Substitutions in a minibinder against a DUF2118 domain-containing protein

The target is a DUF2118 domain-containing protein from Fervidicoccus, possibly a single domain of it: MWLTLLSRGESDLATRCFAEQFFHQIEGNAQGLELKDEECSFSKEGNFKELPCEEVPHIFFEYIEKENSAKVKADFIVVVQDKCILVPKGSLLKTFSIEYSMVRIRVTEGEPIEKWSEIASSISKKGIYRRLRSPIEGLLVLVYQDPLSKTDRYVLYVDTNNQAKVLRKNE

The starting binder is: VAEIVRDILRRQERLLGRNIRRFDRVAARINERLRRADGDDSEEEITPEEREEMRSIVAEESERLRERRRLLLFLLAAA

This is the structural model for those sequences.
Amino acid sequence: MWLTLLSRGESDLATRCFAEQFFHQIEGNAQGLELKDEECSFSKEGNFKELPCEEVPHIFFEYIEKENSAKVKADFIVVVQDKCILVPKGSLLKTFSIEYSMVRIRVTEGEPIEKWSEIASSISKKGIYRRLRSPIEGLLVLVYQDPLSKTDRYVLYVDTNNQAKVLRKNE
Amino acid sequence: VAEIVRDILRRQERLLGRNIRRFDRVAARINERLRRADGDDSEEEITPEEREEMRSIVAEESERLRERRRLLLFLLAAA
């Protein structure tokens, strides 16, 4: 968890996650995010506080396994490059997973995904190479890597219902 | 607070160690297959383009794991 956060803090291209604090205080002077008028900007006084992206699914999602979906329990924001993706409470995200011995994810949060577009490359433990295509279309909100898996396991969270809002990041 | 941080780092080190050992075993198998395919005598149907991307994927995973290990070892040594 902390190693992933440290790595993200060293890259301007890293995906960063923010949420309204309503369960626990975030220690120290965590970075904040402020929203106004279709834009977002970093602000330590902002209502949204940074947390590790790998914690978002554990804290803010309610899973509906029979539908491969996650219902969002609180507003959260994904910041990537020059965009902020606001995912409102109550949003329903479709999920699918990719699991192989080695996986290269070729898409990032904030990208629109077309059905059957290539989203990853994989190598099985037998050495079989494959290009993987998305079974669904929508806005990619979060790419989660399972740290406990023996293999490269990813879960992609996709807004298929036009519920997320993409804002321009200033600064 | 220092004891909690050290416990977290030790747990992460154990998880990383397990993942690296699994990676090394699979990577060795893949690299051996790629080496045989380079020999031209093989009936392997891996194209040169596919072999190059496979090498790139294996190298990227190796670098990612080494970087993560370097950071973890640095933090443990500083604790």

All structures and outcomes here come from computational prediction, and none has been measured in an experiment.

Problem. What does E61K, in the binder's second helix, do to the starting design?

Solution. Predicted affinity rises. Binder E61 sits close to a like charge, target D152. The lysine instead packs against D152, forms a salt bridge with it, and hydrogen bonds to target Y154 and the backbone of V103. Turning repulsion into attraction probably explains the gain. This becomes the working design, on which further substitutions are made and judged.

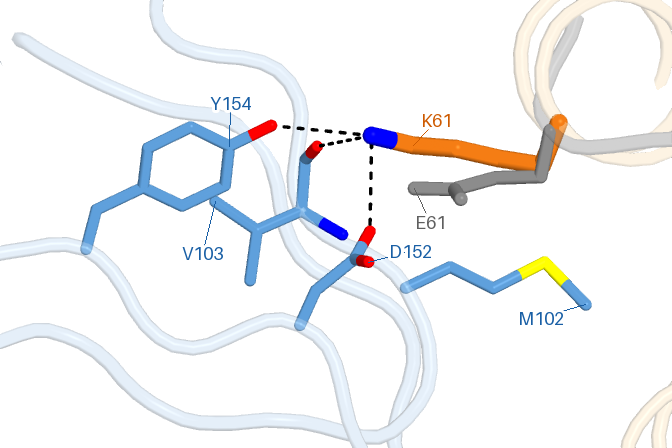
E61K with target M102, V103, D152 and Y154, showing the old side chain in gray, the new one in orange and target residues in blue. Here and below, any dashes link polar atoms that lie close in one sampled model; the description keeps to bonds found in a majority of the models.

Problem. How does I8R, in the first helix, affect the working design?

Solution. Predicted affinity is essentially unchanged. Neither side chain makes a lasting contact with the target, and binder L75 leaves target L6 at no evident cost. The working design keeps I8.

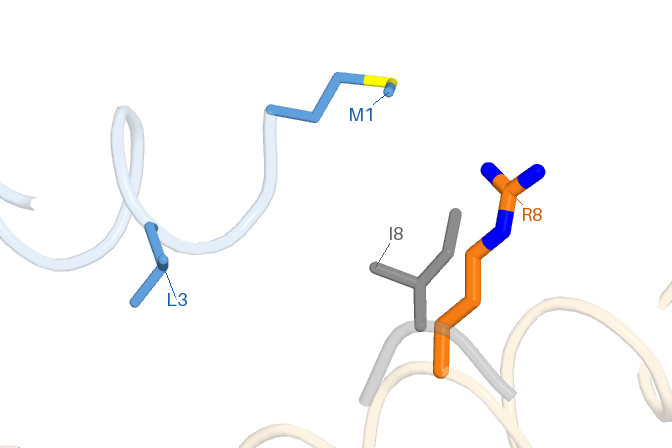
I8R with target M1 and L3.

Problem. What follows from N19Q/R22L/S42P, which alters the first helix and a loop?

Solution. The predicted effect is positive. Binder N19 has no steady partner, whereas the longer Q19 hydrogen bonds to the backbone of target P147 and S149 and lies against K150. Binder L22 packs on target K150 as arginine did, but without placing a positive charge beside it. Loop position 42 stays out of contact.

Elsewhere, binder L15 meets target L148, and binder R64 forms a salt bridge with target D152. Binder K61 trades its hydrogen bonds to target V103 and Y154 for one to the S101 backbone, and binder R33 loses its bond to target K126. A better fit to the target loop around K150 is plausible, though no substitution can be credited alone. All three enter the working design.

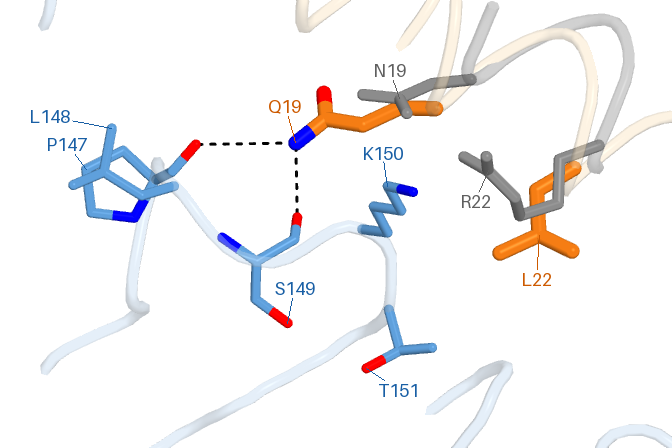
N19Q and R22L with target P147, L148, S149, K150 and T151.

Problem. What happens when E50R reverses a charge in the second helix?

Solution. Predicted affinity falls. Either residue rests on target Y129, but binder L22 and R29 lose their packing on target K150 and K126, respectively. The local contact does not explain this, although arginine may be less welcome on a target face rich in positive charge. E50 stays.

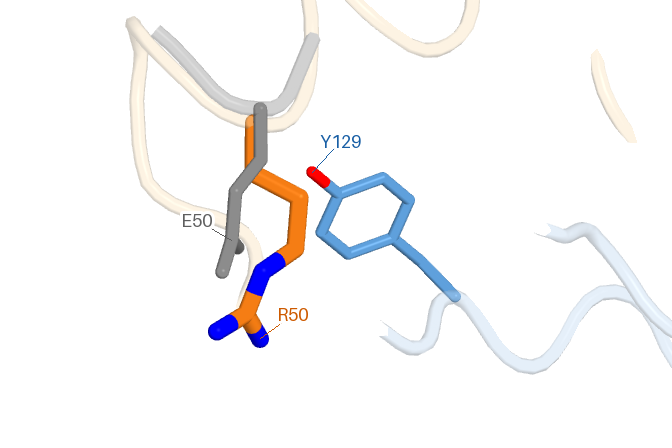
E50R with target Y129.

Problem. How does the charge reversal R18E, in the first helix, fare?

Solution. The predicted effect is neutral. Binder R18 only grazes target K150, while E18 packs against it and makes a salt bridge. Binder L72 also gains contact with target L3. The new charge pair may barely repay the cost of displacing water. The substitution is not kept.

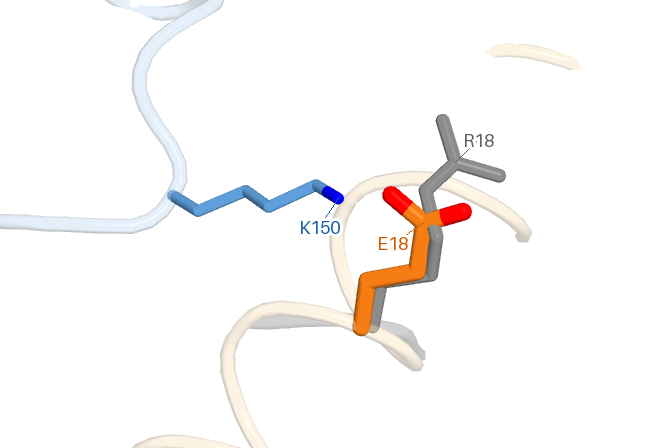
R18E with target K150.

Problem. What is the effect of I57G/K61R/R64H, all in the second helix?

Solution. Predicted affinity falls sharply. In the working design, binder I57 nestles against target M102, R104 and I123, while binder K61 and R64 pair with target D152. The new design cannot be placed reliably, so its contacts are unknown. Glycine removes a hydrophobic side chain and tends to loosen helices, and histidine is mostly uncharged, but the separate effects cannot be told apart. The set is dropped.

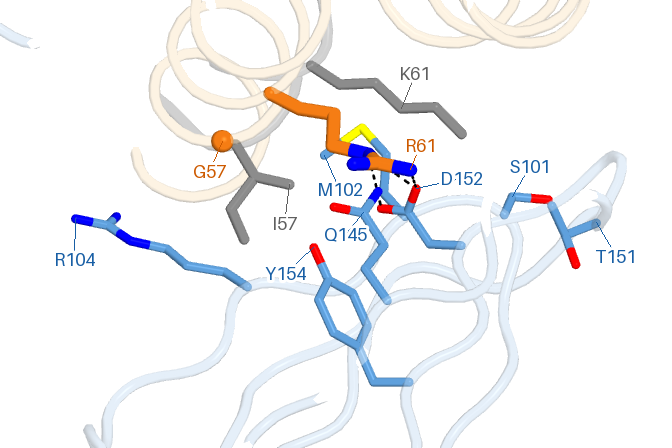
K61R and I57G with target S101, M102, R104, D152 and Y154.

Problem. Does R33L, in the first helix, change predicted affinity?

Solution. Yes, predicted affinity is lower. Binder R33 donates a hydrogen bond to the backbone of target G127. Leucine cannot, and only brushes K126 and G127. Binder L15, Q19 and V26 also lose packing contacts, although binder K61 regains its bonds to target V103 and Y154. The arginine may help hold the first helix in place, and it is retained.

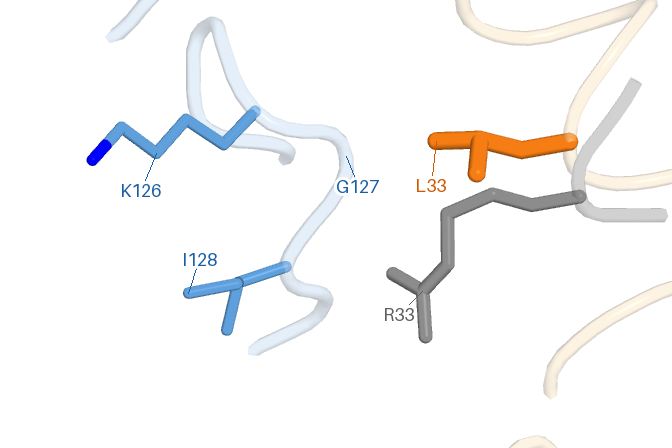
R33L with target K126, G127 and I128.

Problem. What comes of A27G/R29A/L75A, which shortens side chains in both helices?

Solution. The combination is computed to be unfavorable. Binder R29 hydrogen bonds to the backbone of target K125 and leans on K126, and alanine does neither. Binder position 27 barely reaches target M102 in either form, and position 75 has no steady contact. Binder Q19 and V26 lose some packing too. Removing R29 is the most visible cause, but glycine could also weaken the helix. None is carried forward.

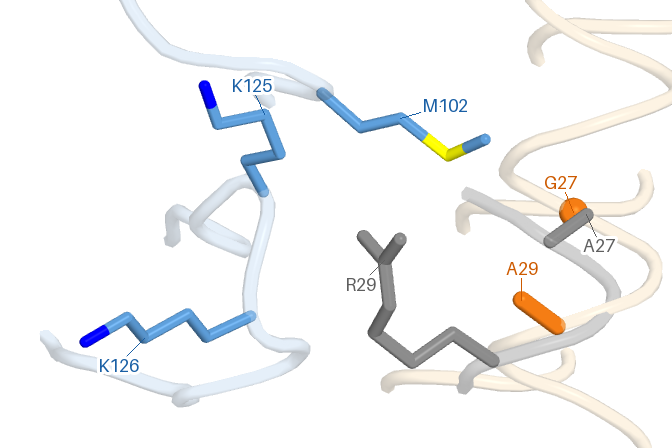
R29A and A27G with target M102, K125 and K126.

Problem. How does Q19N/M54L/K61A, spanning both helices, compare with the working design?

Solution. Predicted affinity is far lower, and no dependable binding arrangement emerges. The design shortens binder Q19, which reached the backbone of target P147 and S149, and reshapes binder M54, which covered target I123 and Y129. It also removes the lysine paired with target D152. Any of these could contribute, and the working design stands.

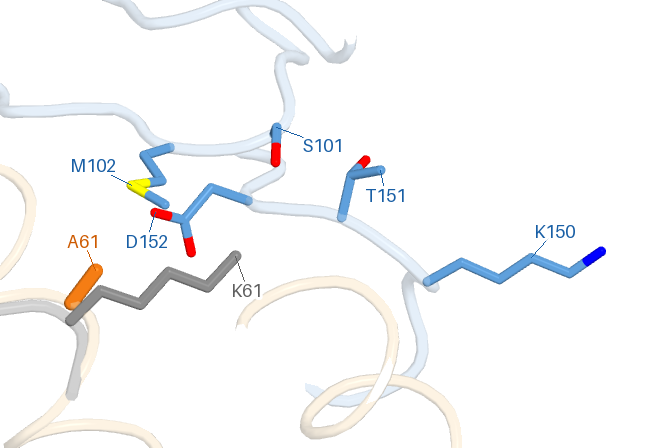
K61A with target S101, M102, K150, T151 and D152.

Problem. What does I57W/E67S/R68Y do in the second helix?

Solution. The predicted effect is strongly negative. Binder W57 keeps the isoleucine's partners and also reaches target V103, S121, S122 and Y129. However, binder V26 and I30 come away from target M102, and binder E53 loses its hydrogen bond to target S121. Binder position 67 remains out of contact, and Y68 only skims target M1. The bulky ring probably crowds out its neighbors, though it is not tested alone. The design is set aside.

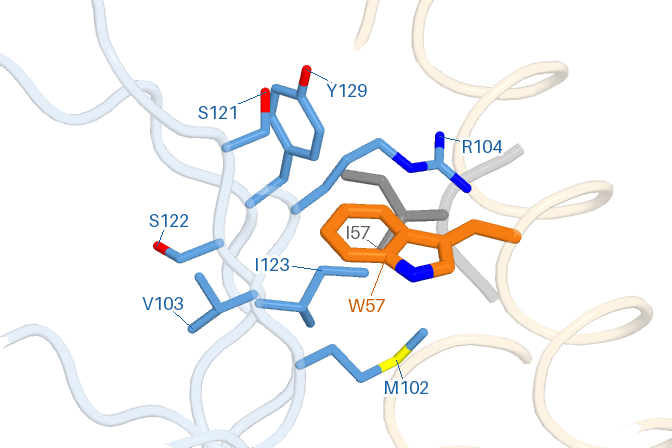
I57W with target M102, V103, R104, S121, S122, I123 and Y129.

Problem. What is the result of L71M, toward the end of the second helix?

Solution. Predicted affinity stays about level. Binder L71 lies against target L6 and S7, whereas methionine makes only a glancing contact with target E10. This suggests that the packing here contributes little. The working design retains L71.

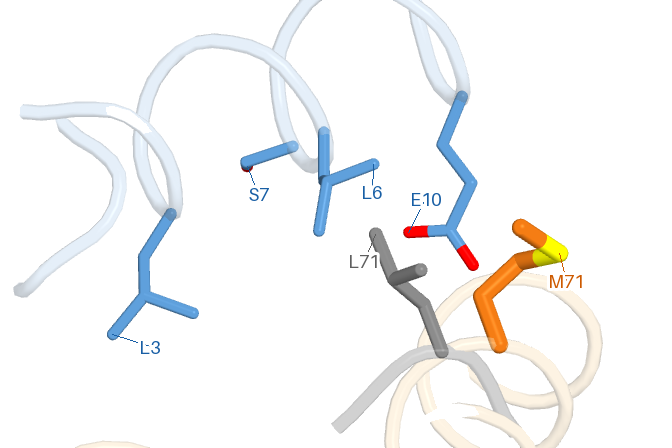
L71M with target L3, L6, S7 and E10.

Problem. How does the working design respond to I30F in the first helix?

Solution. Predicted affinity falls steeply. Binder I30 sits on the hydrophobic side chains of target M102 and I123. Phenylalanine loses both and hardly reaches target G127. Binder R33 and K61 also lose their bonds to the backbone of target G127 and S101. The ring seems too large for the site, so hydrophobic character alone appears insufficient. I30 stays.

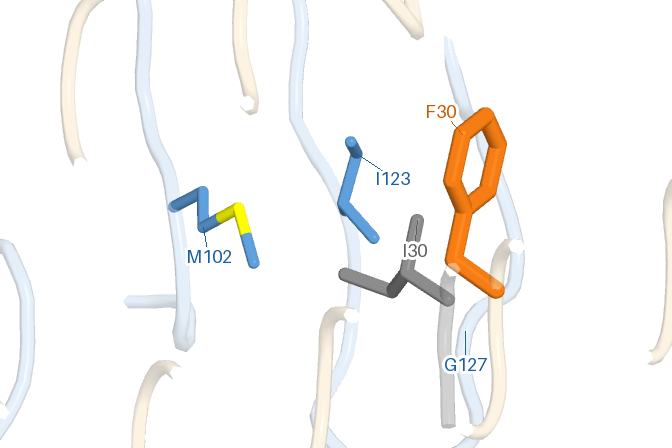
I30F with target M102, I123 and G127.

Problem. What happens with R33Y in the first helix?

Solution. This substitution is computed to be unfavorable. The hydrogen bond to the backbone of target G127 gives way to a faint touch, and binder L15 and Q19 lose contacts with target L148, S149 and K150. The resemblance to R33L suggests that the site prefers a long, flexible hydrogen bond donor. R33 is kept.

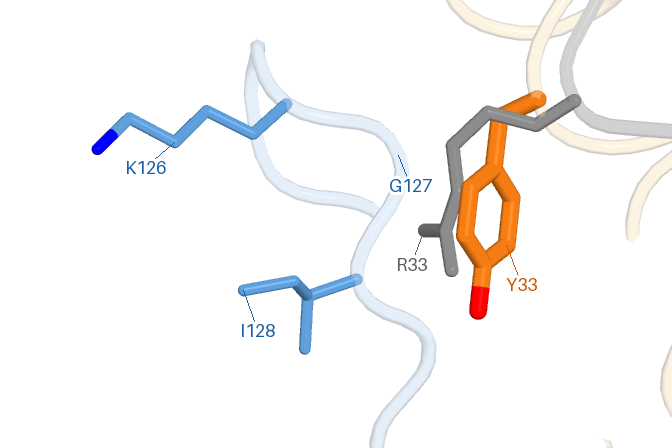
R33Y with target K126, G127 and I128.

Problem. Where does V26I/R29W/R64Q, involving both helices, leave predicted affinity?

Solution. Predicted affinity is lower. Binder V26 contacts target S101, M102 and K125, but I26 keeps only S101. Binder W29 lies on target K126 and G127 without the arginine's bond to the K125 backbone. Binder Q64 gives up the salt bridge to target D152 and just brushes Q145. Each substitution loses something, so the cost may be shared. None is adopted.

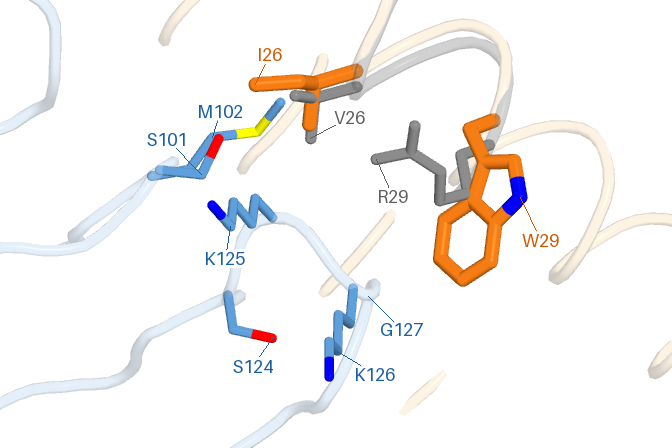
V26I and R29W with target S101, M102, S124, K125, K126 and G127.

Problem. What is predicted for L22R/I30Y/E67Q, which mainly alters the first helix?

Solution. The set is computed to be highly unfavorable. Binder Y30 still packs on target M102 and I123 and adds hydrogen bonds to target S101 and the S124 backbone. Yet the binder shifts, and its L15 and Q19 lose contacts with target L148, S149 and K150. Binder R22 puts a like charge next to target K150, while position 67 touches nothing steadily. Crowding at 30, consistent with I30F, and repulsion at 22 are both plausible causes. The working design is unchanged.

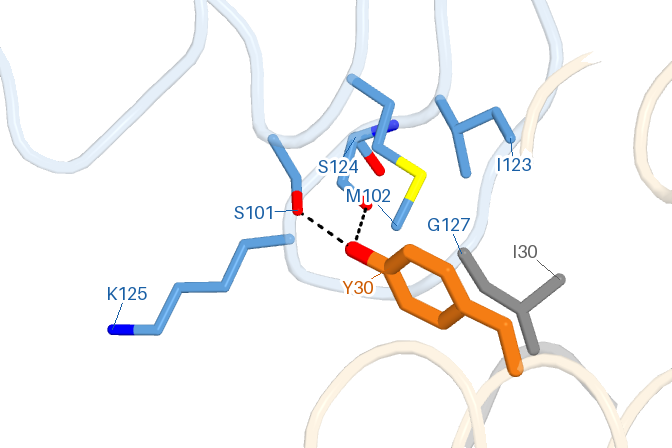
I30Y with target S101, M102, I123, S124, K125 and G127.

Problem. What does L76R do near the end of the second helix?

Solution. Predicted affinity rises. Neither residue has a steady target contact, and the only addition is distant packing of binder L15 on target K150. The contacts offer no clear explanation. L76R joins the working design.

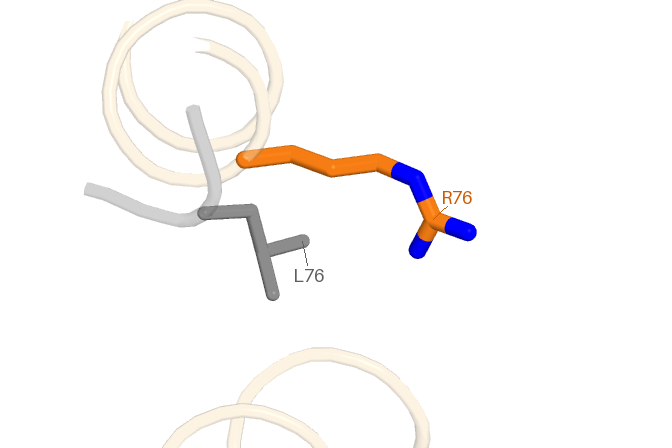
L76R, with no target residue near enough to be drawn.

The best design overall carries N19Q/R22L/S42P/E61K/L76R. Its interface is modelled with confidence, and its predicted affinity is far higher than that of the starting binder.

Its sequence is: VAEIVRDILRRQERLLGRQIRLFDRVAARINERLRRADGDDPEEEITPEEREEMRSIVAEKSERLRERRRLLLFLRAAA

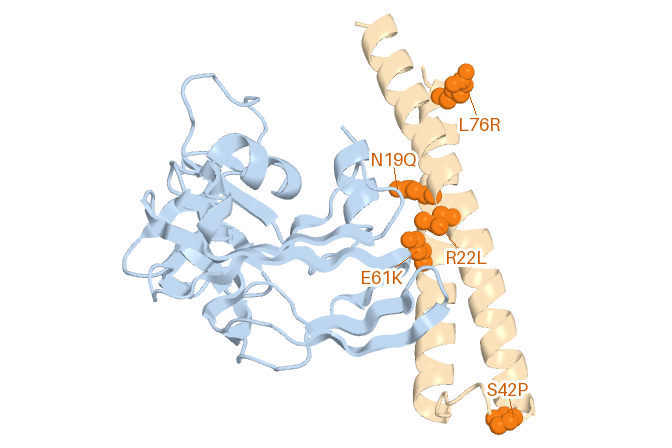
The whole final complex, with the target in pale blue, the binder in pale orange and side chains that differ from the start as orange spheres.

Against this target, the predictions favor a closely fitted hydrophobic center. Binder F23, V26, I30, M54, I57 and V58 together cover target M102, I123 and Y129. Isoleucine is the favored side chain at 30 and apparently at 57, where the evidence comes only from combined substitutions.

Around that center they favor complementary charges. Binder E53 and E60 pair with the target's basic patch at R104 and R106, and binder position 50 does better with glutamate than arginine. Target D152 calls for positive partners, most clearly lysine at binder position 61, accompanied by R64. Long hydrogen bond donors suit the exposed backbone of the target's loops: binder Q19, R29 and R33 reach target S149, K125 and G127, respectively. An uncharged leucine at binder position 22 appears to suit target K150. Arginine at 76 is favored too, though it has no steady partner.

The predictions argue against aromatic rings at binder position 30, a negative charge at 61, and leucine or tyrosine at 33. Less directly, they discourage glycine or tryptophan at 57, a positive charge at 22, and removal of R29 or R64. Added contacts are not enough to raise predicted affinity, particularly when they disturb the existing fit.